# Shaping a minibinder against 3-hydroxylacyl-ACP dehydratase

Our target is the 3-hydroxylacyl-ACP dehydratase of an unclassified Wenzhouxiangella.

Here is its sequence: MTERITDIETRVPHAGAMVLIEEVVSHDDSRITCRAETGRLEDHPLGRKGRLPASALAEYGAQAMAVHGSLLAAEDAPAREGRLVALPELELGIAALEAPAELIIHADRIGGSAMGEVYEFRVLSDDAMLARGRATIMFPSSGTAA

And here is the minibinder we start from: NTVTFHLFFFLFYDPDGKPTDIEIEFPGPNPSTEEINKAIFIMAGPAGAKEIIKKKLGISEEEAEKAVDKEEEELEKLLQ

Modelled complex:
Amino acid sequence: MTERITDIETRVPHAGAMVLIEEVVSHDDSRITCRAETGRLEDHPLGRKGRLPASALAEYGAQAMAVHGSLLAAEDAPAREGRLVALPELELGIAALEAPAELIIHADRIGGSAMGEVYEFRVLSDDAMLARGRATIMFPSSGTAA
Amino acid sequence: NTVTFHLFFFLFYDPDGKPTDIEIEFPGPNPSTEEINKAIFIMAGPAGAKEIIKKKLGISEEEAEKAVDKEEEELEKLLQ
Repeated sequence: MTERITDIETRVPHAGAMVLIEEVVSHDDSRITCRAETGRLEDHPLGRKGRLPASALAEYGAQAMAVHGSLLAAEDAPAREGRLVALPELELGIAALEAPAELIIHADRIGGSAMGEVYEFRVLSDDAMLARGRATIMFPSSGTAA
Repeated sequence: NTVTFHLFFFLFYDPDGKPTDIEIEFPGPNPSTEEINKAIFIMAGPAGAKEIIKKKLGISEEEAEKAVDKEEEELEKLLQ
């Protein structure tokens, strides 16, 4: 899948400035690569005191996973809102971004669980890994079957 | 240096997509205030963390802001 996709706001449970992903660079059934510009950190909705705390990088990962789920649900289903519900592994390499950056976000779907789909994700800037993790994203239709 | 977190949680969001609450599964009964604040900071992010900490601890906006500042400084220490 090599077409650039930019209608991200229809694929995440956010609006306006909280739509952090700018485009899908590529995707297939098991993985997605996204691109985002942070812009001025003073203006970033998750920014604090002119910096972007590294915990915000997990949100970039979560949005990439939500977009991936939306792209895979193209048939009879409307776009599904995915929500991050578990983060059994989050590894941070920095405490905060200190300047605007272009981020590349990779997310690979590695399996399913009772709670949702399990992904591994990485957030990079200039090929340096800023954060990586393993996370579960829940789509609304899976939450009440117990 | 890296920092790794292992938690199960559910985030709750307002219509604008901002986190407004969280339920966290801690491994023991009676997690400390520090454990709670750290988990909220990491999982809800810095903007959501202040509101959630303020709500759950019943403290002022200013005190919640200081709690978020502390967690950010602690993360910086761990990454050195």

Every structure and every change in binding that follows is a computed prediction, and none has been measured.

## The binder's strands and helices

We begin with two binder mutations, Thr4 to Ala in the first strand and Glu72 to Thr in the third helix. The starting sequence, our working design for now, has no reliable placement on the target, so we cannot say what any of its residues touch. The note on this pair is that predicted binding goes down. The variant has no reliable placement either, which leaves no contacts to explain the drop.

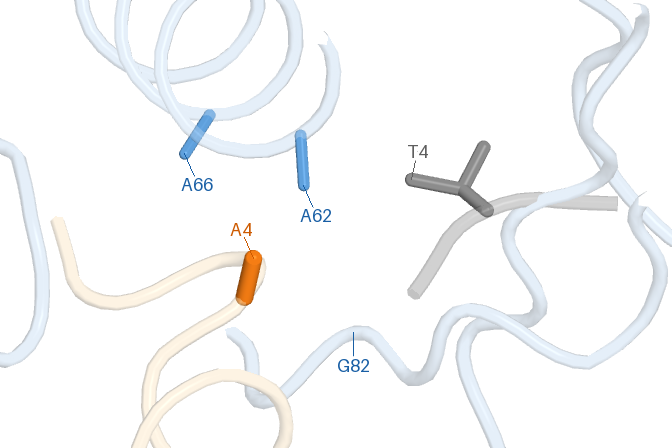
Thr4 to Ala, with the old side chain in gray, the new one in orange, and target residues Ala62, Ala66 and Gly82 in blue. Here and below, any dashes link polar atoms that lie close in one sampled model; some don't hold up in repeat predictions, and the text doesn't count them.

Next, Leu7 to Gln makes a loop residue polar, while Glu72 to Tyr trades a charge for an aromatic ring. The modelled interface after these mutations is plausibly less stable. Where the binder sits is still uncertain, and so is the cause.

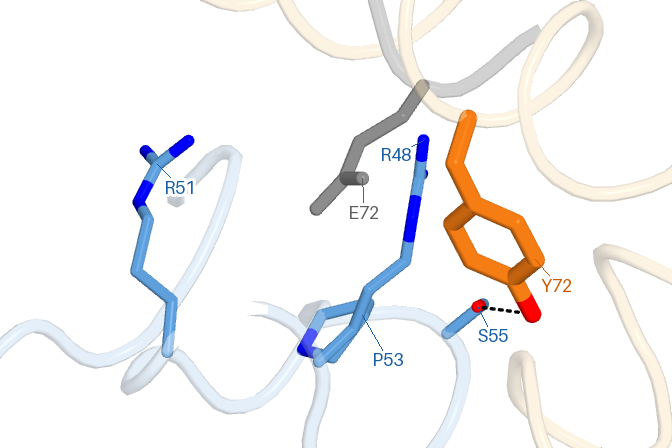
Glu72 to Tyr, with target residues Arg48, Arg51, Pro53 and Ser55.

Take Tyr13 to His in the second strand, together with Leu79 to Asp near the end of the third helix. Placed in the working design, they shift predicted binding unfavorably. Both reduce hydrophobic character, but without a dependable complex we cannot tell whether that matters.

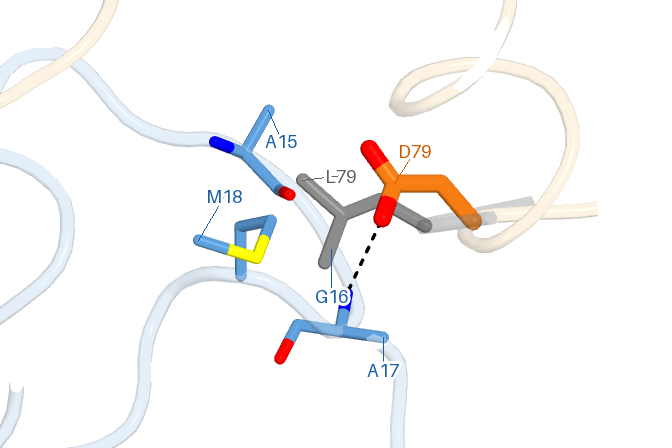
Leu79 to Asp, with target residues Ala15, Gly16, Ala17 and Met18.

Now, when it comes to Leu7 to Tyr in the loop and Ile42 to Gln in the first helix, computed binding gets worse. Again no clear binding mode emerges. Both replacements of Leu7 have come with another mutation, so we cannot blame that position alone.

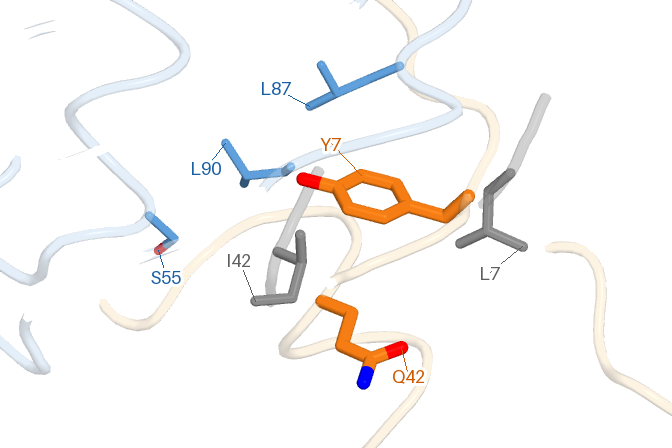
Leu7 to Tyr and Ile42 to Gln, with target residues Ser55, Leu87 and Leu90.

Phe5 to Ile keeps a first-strand position hydrophobic, and Met43 to Arg adds a positive charge to the first helix. Here we note that predicted binding stays roughly put. The binder still has no settled position, and neither mutation is carried forward.

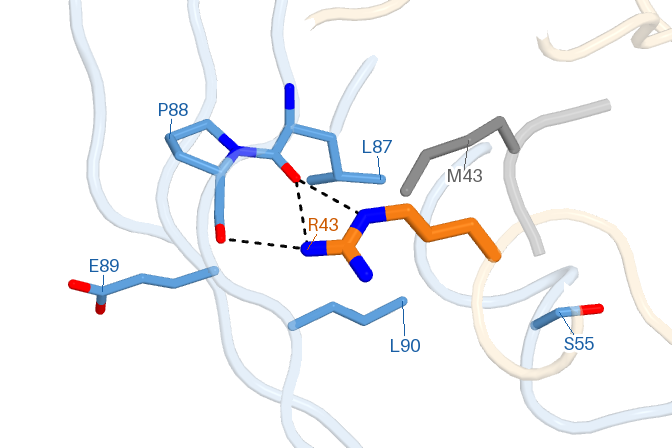
Met43 to Arg, with target residues Ser55 and Leu87 through Leu90.

What about Asn1 to Asp at the amino terminus, with Phe10 to Ile in the second strand? The predicted interface is plausibly less stable afterward. Isoleucine generally suits a strand, but we have no trustworthy contacts by which to judge it here.

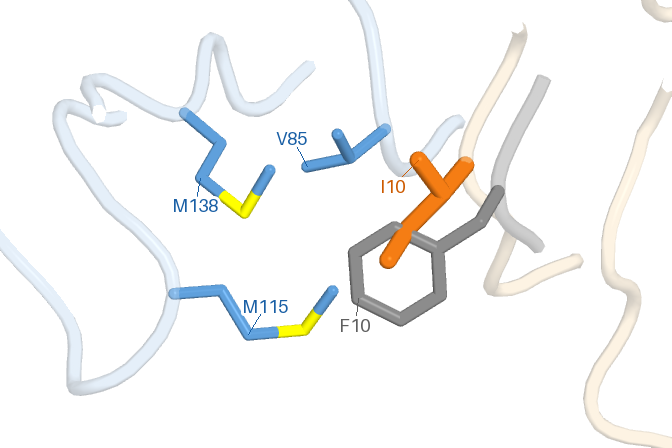
Phe10 to Ile, with target residues Val85, Met115 and Met138.

Ile42 to Val trims a side chain in the first helix, and Val68 to Trp enlarges one in the third. Put into the working design, they move expected binding in the unfavorable direction. The complex remains too uncertain to suggest why.

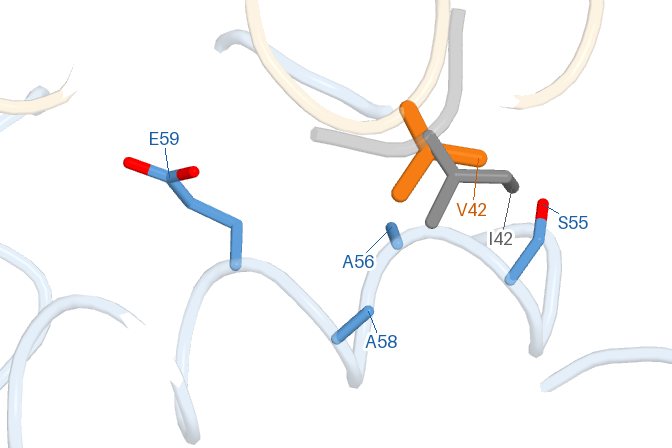
Ile42 to Val, with target residues Ser55, Ala56, Ala58 and Glu59.

## The loop after the first helix

The binder's Pro46 lies just past the first helix, with no contacts we can assign. When it comes to Pro46 to Gln, paired with Leu79 to Trp in the third helix, predicted binding gets worse. Neither new residue has an identifiable partner, and we keep the starting sequence.

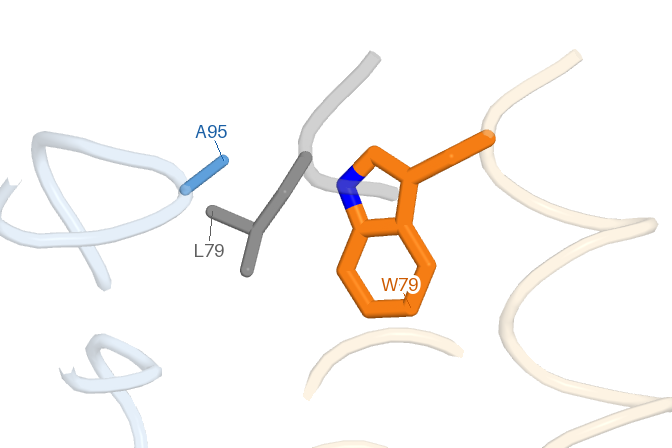
Leu79 to Trp, with target residue Ala95.

At the same position we now have Pro46 to Phe, paired with Thr2 to Ser near the amino terminus, again with no earlier contacts to go on. The note on this variant is that predicted binding goes up by a large margin. It becomes the working design.

For the first time, the binder has a well-defined place on the target. Its Phe46 rests against the target's Ala58, Glu59, Leu84 and Leu87, where a helix meets a strand and the adjoining loop. Its Ser2 lies against the target's Glu91 and hydrogen-bonds to it. A reasonable inference is that the ring anchors the binder on a largely hydrophobic patch, which compact proline and polar glutamine would cover poorly. The mutations arrive together, though, so we cannot divide the credit.

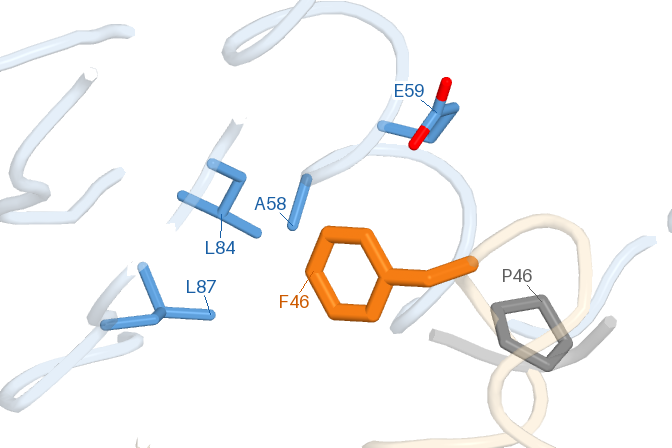
Pro46 to Phe, with target residues Ala58, Glu59, Leu84 and Leu87.

Phe46 to Pro now takes that ring off its patch. With it comes Ile42 to Leu, at a helix position that only grazes the target's Ser55 and Leu90. The modelled interface after this pair is plausibly far less stable. The binder loses its defined placement even though Ser2 remains. That fits an anchoring role for Phe46, although Leu42 may contribute to the loss.

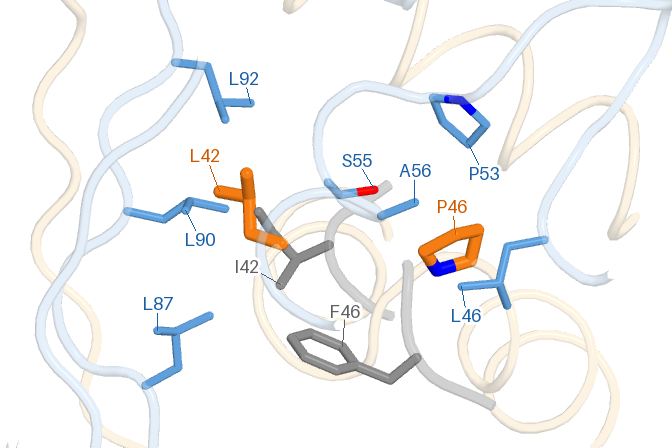
Phe46 to Pro and Ile42 to Leu, with target residues including Ser55, Leu87, Leu90 and Leu92.

## The helices facing the target's Arg48 and Ser55

In the binder's third helix, Glu65 makes a salt bridge and a backbone hydrogen bond with the target's Arg48. In a binder loop, Asp14 brushes the target's Arg83. Glu65 to Tyr and Asp14 to Lys, placed in the working design, shift predicted binding unfavorably.

Tyr65 still leans on Arg48, but both polar interactions are gone, and Lys14 finds no lasting partner. Elsewhere, the binder's Leu11 and Tyr13 lose their packing against the target's Leu84, and Leu11 loses its backbone hydrogen bond with the target's Val85. Each mutation removes a negative charge near a target arginine, so poorer charge matching is a likely factor.

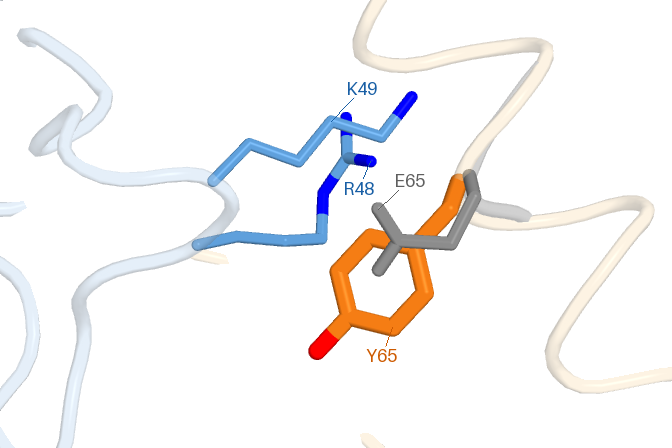
Glu65 to Tyr, with target residues Arg48 and Lys49.

The binder's Gly45, at the end of the first helix, hydrogen-bonds through its backbone to the target's Ser55, while its loop residue Phe8 lies against the target's Pro88. Now, with Gly45 to Lys and Phe8 to Asp, computed binding gets much worse.

Asp8 keeps no consistent contact, and Lys45 only skims Ser55. The binder's Phe41 also loses its backbone hydrogen bond to Ser55 and its packing against the target's Leu92. Glycine probably lets the helix approach more closely than lysine can, and aspartate is a poor substitute for a ring against proline. Either or both could drive the loss.

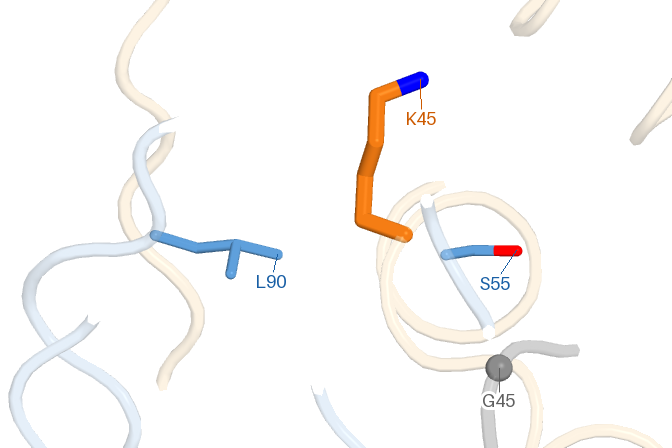
Gly45 to Lys, with target residues Ser55 and Leu90.

## The second strand and its surroundings

Phe10, in the binder's second strand, contacts the target's Ala86 and Met115. This variant combines Phe10 to His with Ile42 to Asn, at the helix position that lightly touches the target's Ser55 and Leu90. We note that predicted binding goes down.

His10 sits against the target's Val85 and Met115, and Asn42 makes only glancing contact with the target's Ser55, Leu87 and Leu90. The binder's Leu11 no longer packs with the target's Leu84. Both mutations put polar groups beside mostly nonpolar surface, which may be the cost.

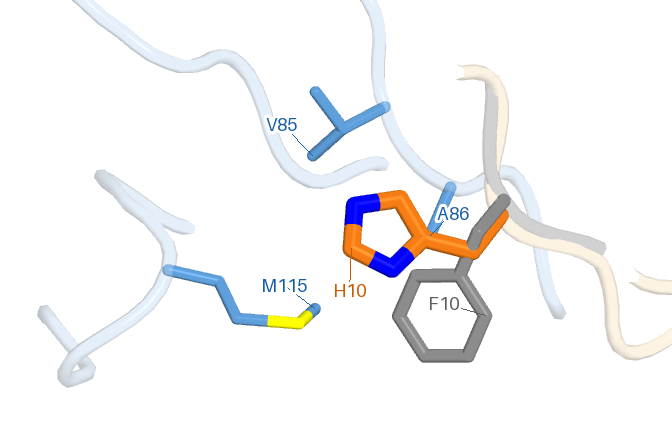
Phe10 to His, with target residues Val85, Ala86 and Met115.

Next come His6 to Asn, at a loop position resting on the target's Glu89, and Leu75 to Ile, at a third-helix position resting on the target's Ala95. The predicted interface after these mutations is plausibly more stable, and both enter the working design.

Ile75 keeps the contact with Ala95, while Asn6 just brushes the target's Pro88 and Glu89. These contacts do not explain the gain, and we cannot say which mutation supplies it.

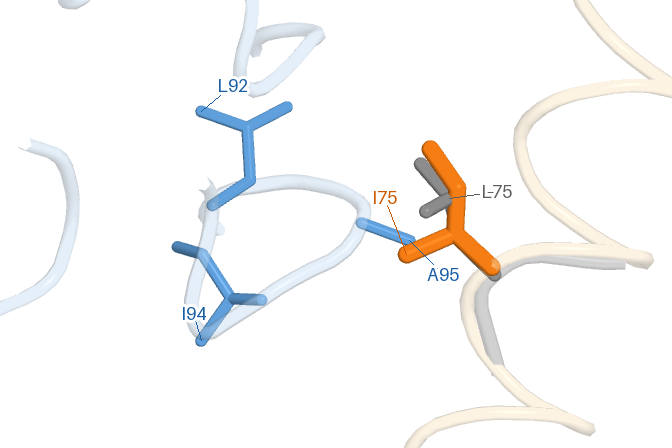
Leu75 to Ile, with target residues Leu92, Ile94 and Ala95.

In this updated design, the binder's Phe10 contacts the target's Met115, and Asn37 in the first helix has no persistent target partner. Phe10 to Ile and Asn37 to Val, placed in the working design, shift predicted binding favorably. We carry both forward.

Ile10 now nestles against the target's Arg83 and Val85, while Val37 still has no regular contact. The neighbors adjust as well. The binder's Pro15 gains the target's Glu81, its Phe8 loses the target's Ala86, and its Tyr13 gives up packing with the target's Arg83 and a hydrogen bond to the Leu84 backbone.

A beta-branched residue may favor the strand shape here, though Val37 could be acting within the binder. Remember that Phe10 to Ile appeared earlier, alongside Asn1 to Asp, in a variant that fared worse. Its value may depend on the rest of the sequence.

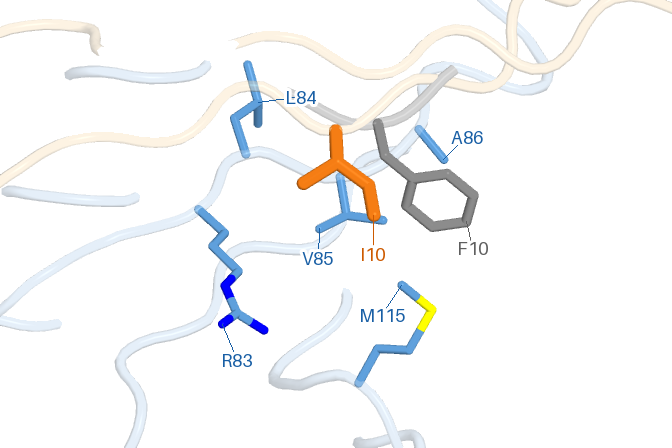
Phe10 to Ile, with target residues Arg83 through Ala86 and Met115.

Next door, the binder's Phe9 lies against the target's Leu84 and Leu87 and pairs its backbone with Ala86. The binder's Asn6 now rests on the target's Pro88. When it comes to Phe9 to Val with Asn6 to Tyr, expected binding gets worse.

Val9 only grazes the target's Val85, Ala86 and Leu87, without the backbone hydrogen bond, and Tyr6 makes faint contact with the target's Pro88 and Glu89. The binder's Leu11 picks up packing with the target's Leu84, but its Pro15 loses the target's Glu81. Valine is probably too short to replace the ring, so a preference for strands seems insufficient here. Tyr6 may share the blame.

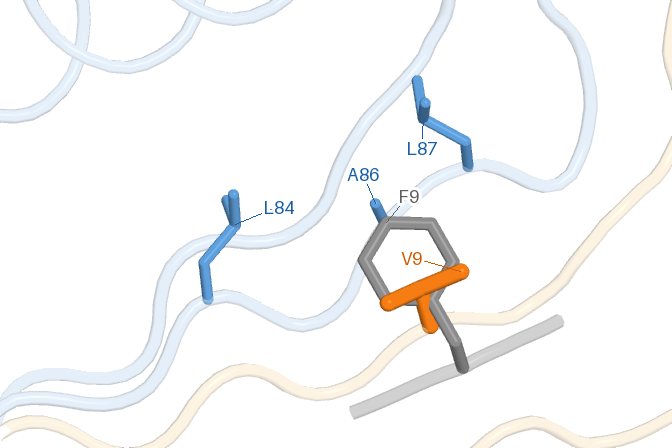
Phe9 to Val, with target residues Leu84, Ala86 and Leu87.

## The loops and backbone contacts

Now consider Phe8 to Asp together with Phe46 to Pro. The first of these loop rings covers the target's Pro88, and the second meets the target's Ala58, Glu59, Leu84 and Leu87. The note here is that predicted binding goes down sharply.

The binder can no longer be placed reliably. The earlier variant with Asp8 kept a defined position, whereas both variants that restore Pro46 lose it. That strengthens the case for Phe46 as an anchor, without isolating it.

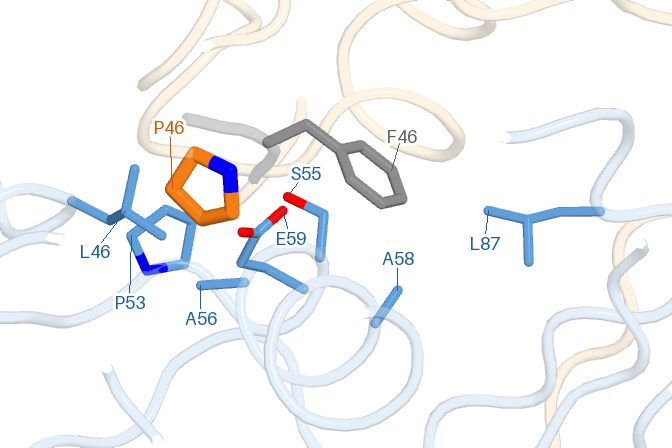
Phe46 to Pro, with target residues including Ser55, Ala58, Glu59 and Leu87.

Leu11 to Ala shortens a second-strand residue whose backbone pairs with the target's Leu84. It comes with Asn1 to Arg, at a terminus that just reaches the target's Gly93. The computed interface afterward is plausibly less stable.

Arg1 remains in marginal contact with Gly93, and Ala11 pairs with the target's Val85 instead. The binder's Ile10 gains the target's Met115, its Tyr13 regains the target's Arg83 and the Leu84 backbone, and its Pro15 loses the target's Glu81. Alanine may hold the strand less firmly, but this mix of gains and losses offers no clear explanation.

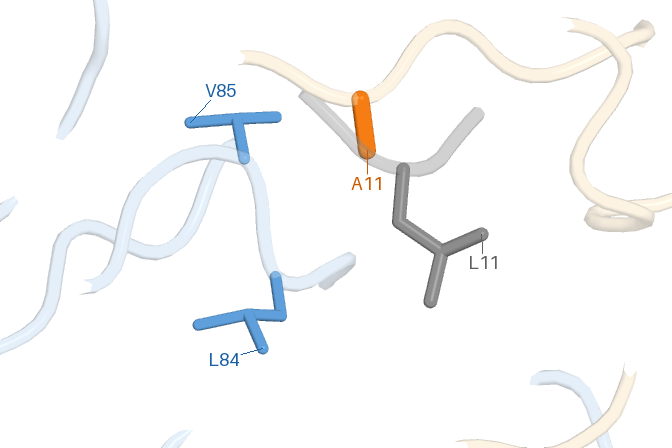
Leu11 to Ala, with target residues Leu84 and Val85.

In the binder's first helix, Phe41 presses against the target's Ser55 and Leu92 and makes a backbone hydrogen bond to Ser55. The binder's loop residue Gly17 skims the target's Pro13 and His14. Phe41 to Asn and Gly17 to Leu, placed in the working design, shift predicted binding very unfavorably.

No dependable complex remains. Asparagine probably cannot replace the ring's hydrophobic contact with Leu92, and leucine may strain a loop shape that glycine allows. We cannot separate the two, and neither mutation is kept.

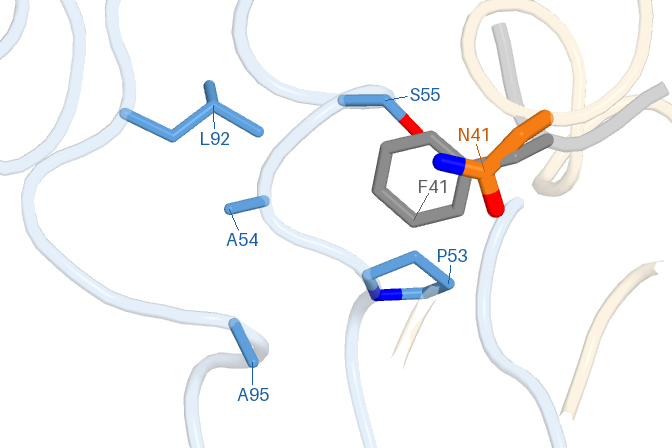
Phe41 to Asn, with target residues Pro53, Ala54, Ser55, Leu92 and Ala95.

## The interface as a whole

The best design overall carries Thr2 to Ser, His6 to Asn, Phe10 to Ile, Asn37 to Val, Pro46 to Phe and Leu75 to Ile. It is predicted to bind far better than the start, with a confidently modelled interface.

Here is its sequence: NSVTFNLFFILFYDPDGKPTDIEIEFPGPNPSTEEIVKAIFIMAGFAGAKEIIKKKLGISEEEAEKAVDKEEEEIEKLLQ

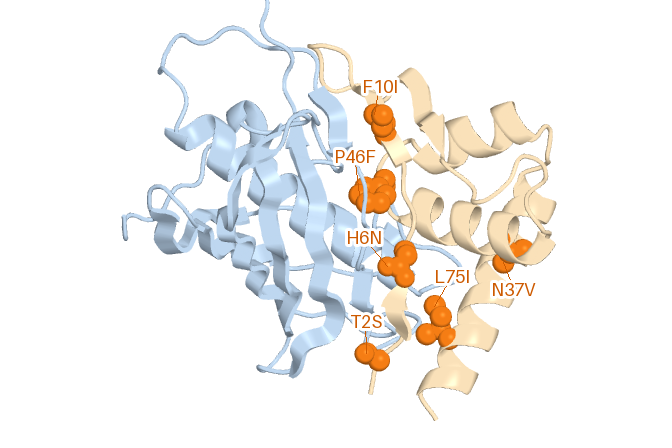
The whole final complex, with the target in pale blue, the binder in pale orange, and the side chains that differ from the start as orange spheres.

So what does this target want? First, the predictions favor an extended chain running along the target's residues 82 to 92. The binder's Val3, Phe5, Leu7, Phe9, Leu11 and Tyr13 pair backbone to backbone with the target's Leu92, Leu90, Leu87, Ala86, Leu84 and Gly82, respectively. Within that stretch, the favored design has sizable hydrophobic residues at positions 10 and 11.

Second, they favor aromatic rings on the nonpolar patches. The strongest case is the binder's Phe46, against the target's Ala58, Glu59, Leu84 and Leu87. The binder's Phe9 shares those leucines, its Phe8 covers the target's Pro88, and its Phe41 meets the target's Leu92. Glycine at binder position 45 appears to let the helix backbone reach the target's Ser55.

Third, they favor an acidic face on the third helix. The binder's Glu65, Asp69 and Glu72 form salt bridges with the target's cluster of Arg48, Lys49 and Arg51, although only Glu65 is varied once the complex is well defined. Farther along, the binder's Ile75 and Leu79 supply hydrophobic contact with the target's loop from Gly93 to Ala95.

Because the mutations all come in pairs, each single-position preference is an inference. With that caution, the predictions argue against proline at binder position 46, a long side chain at 45, small or polar replacements for the rings at 8, 9 and 41, and the removal of negative charges that face the target's arginines.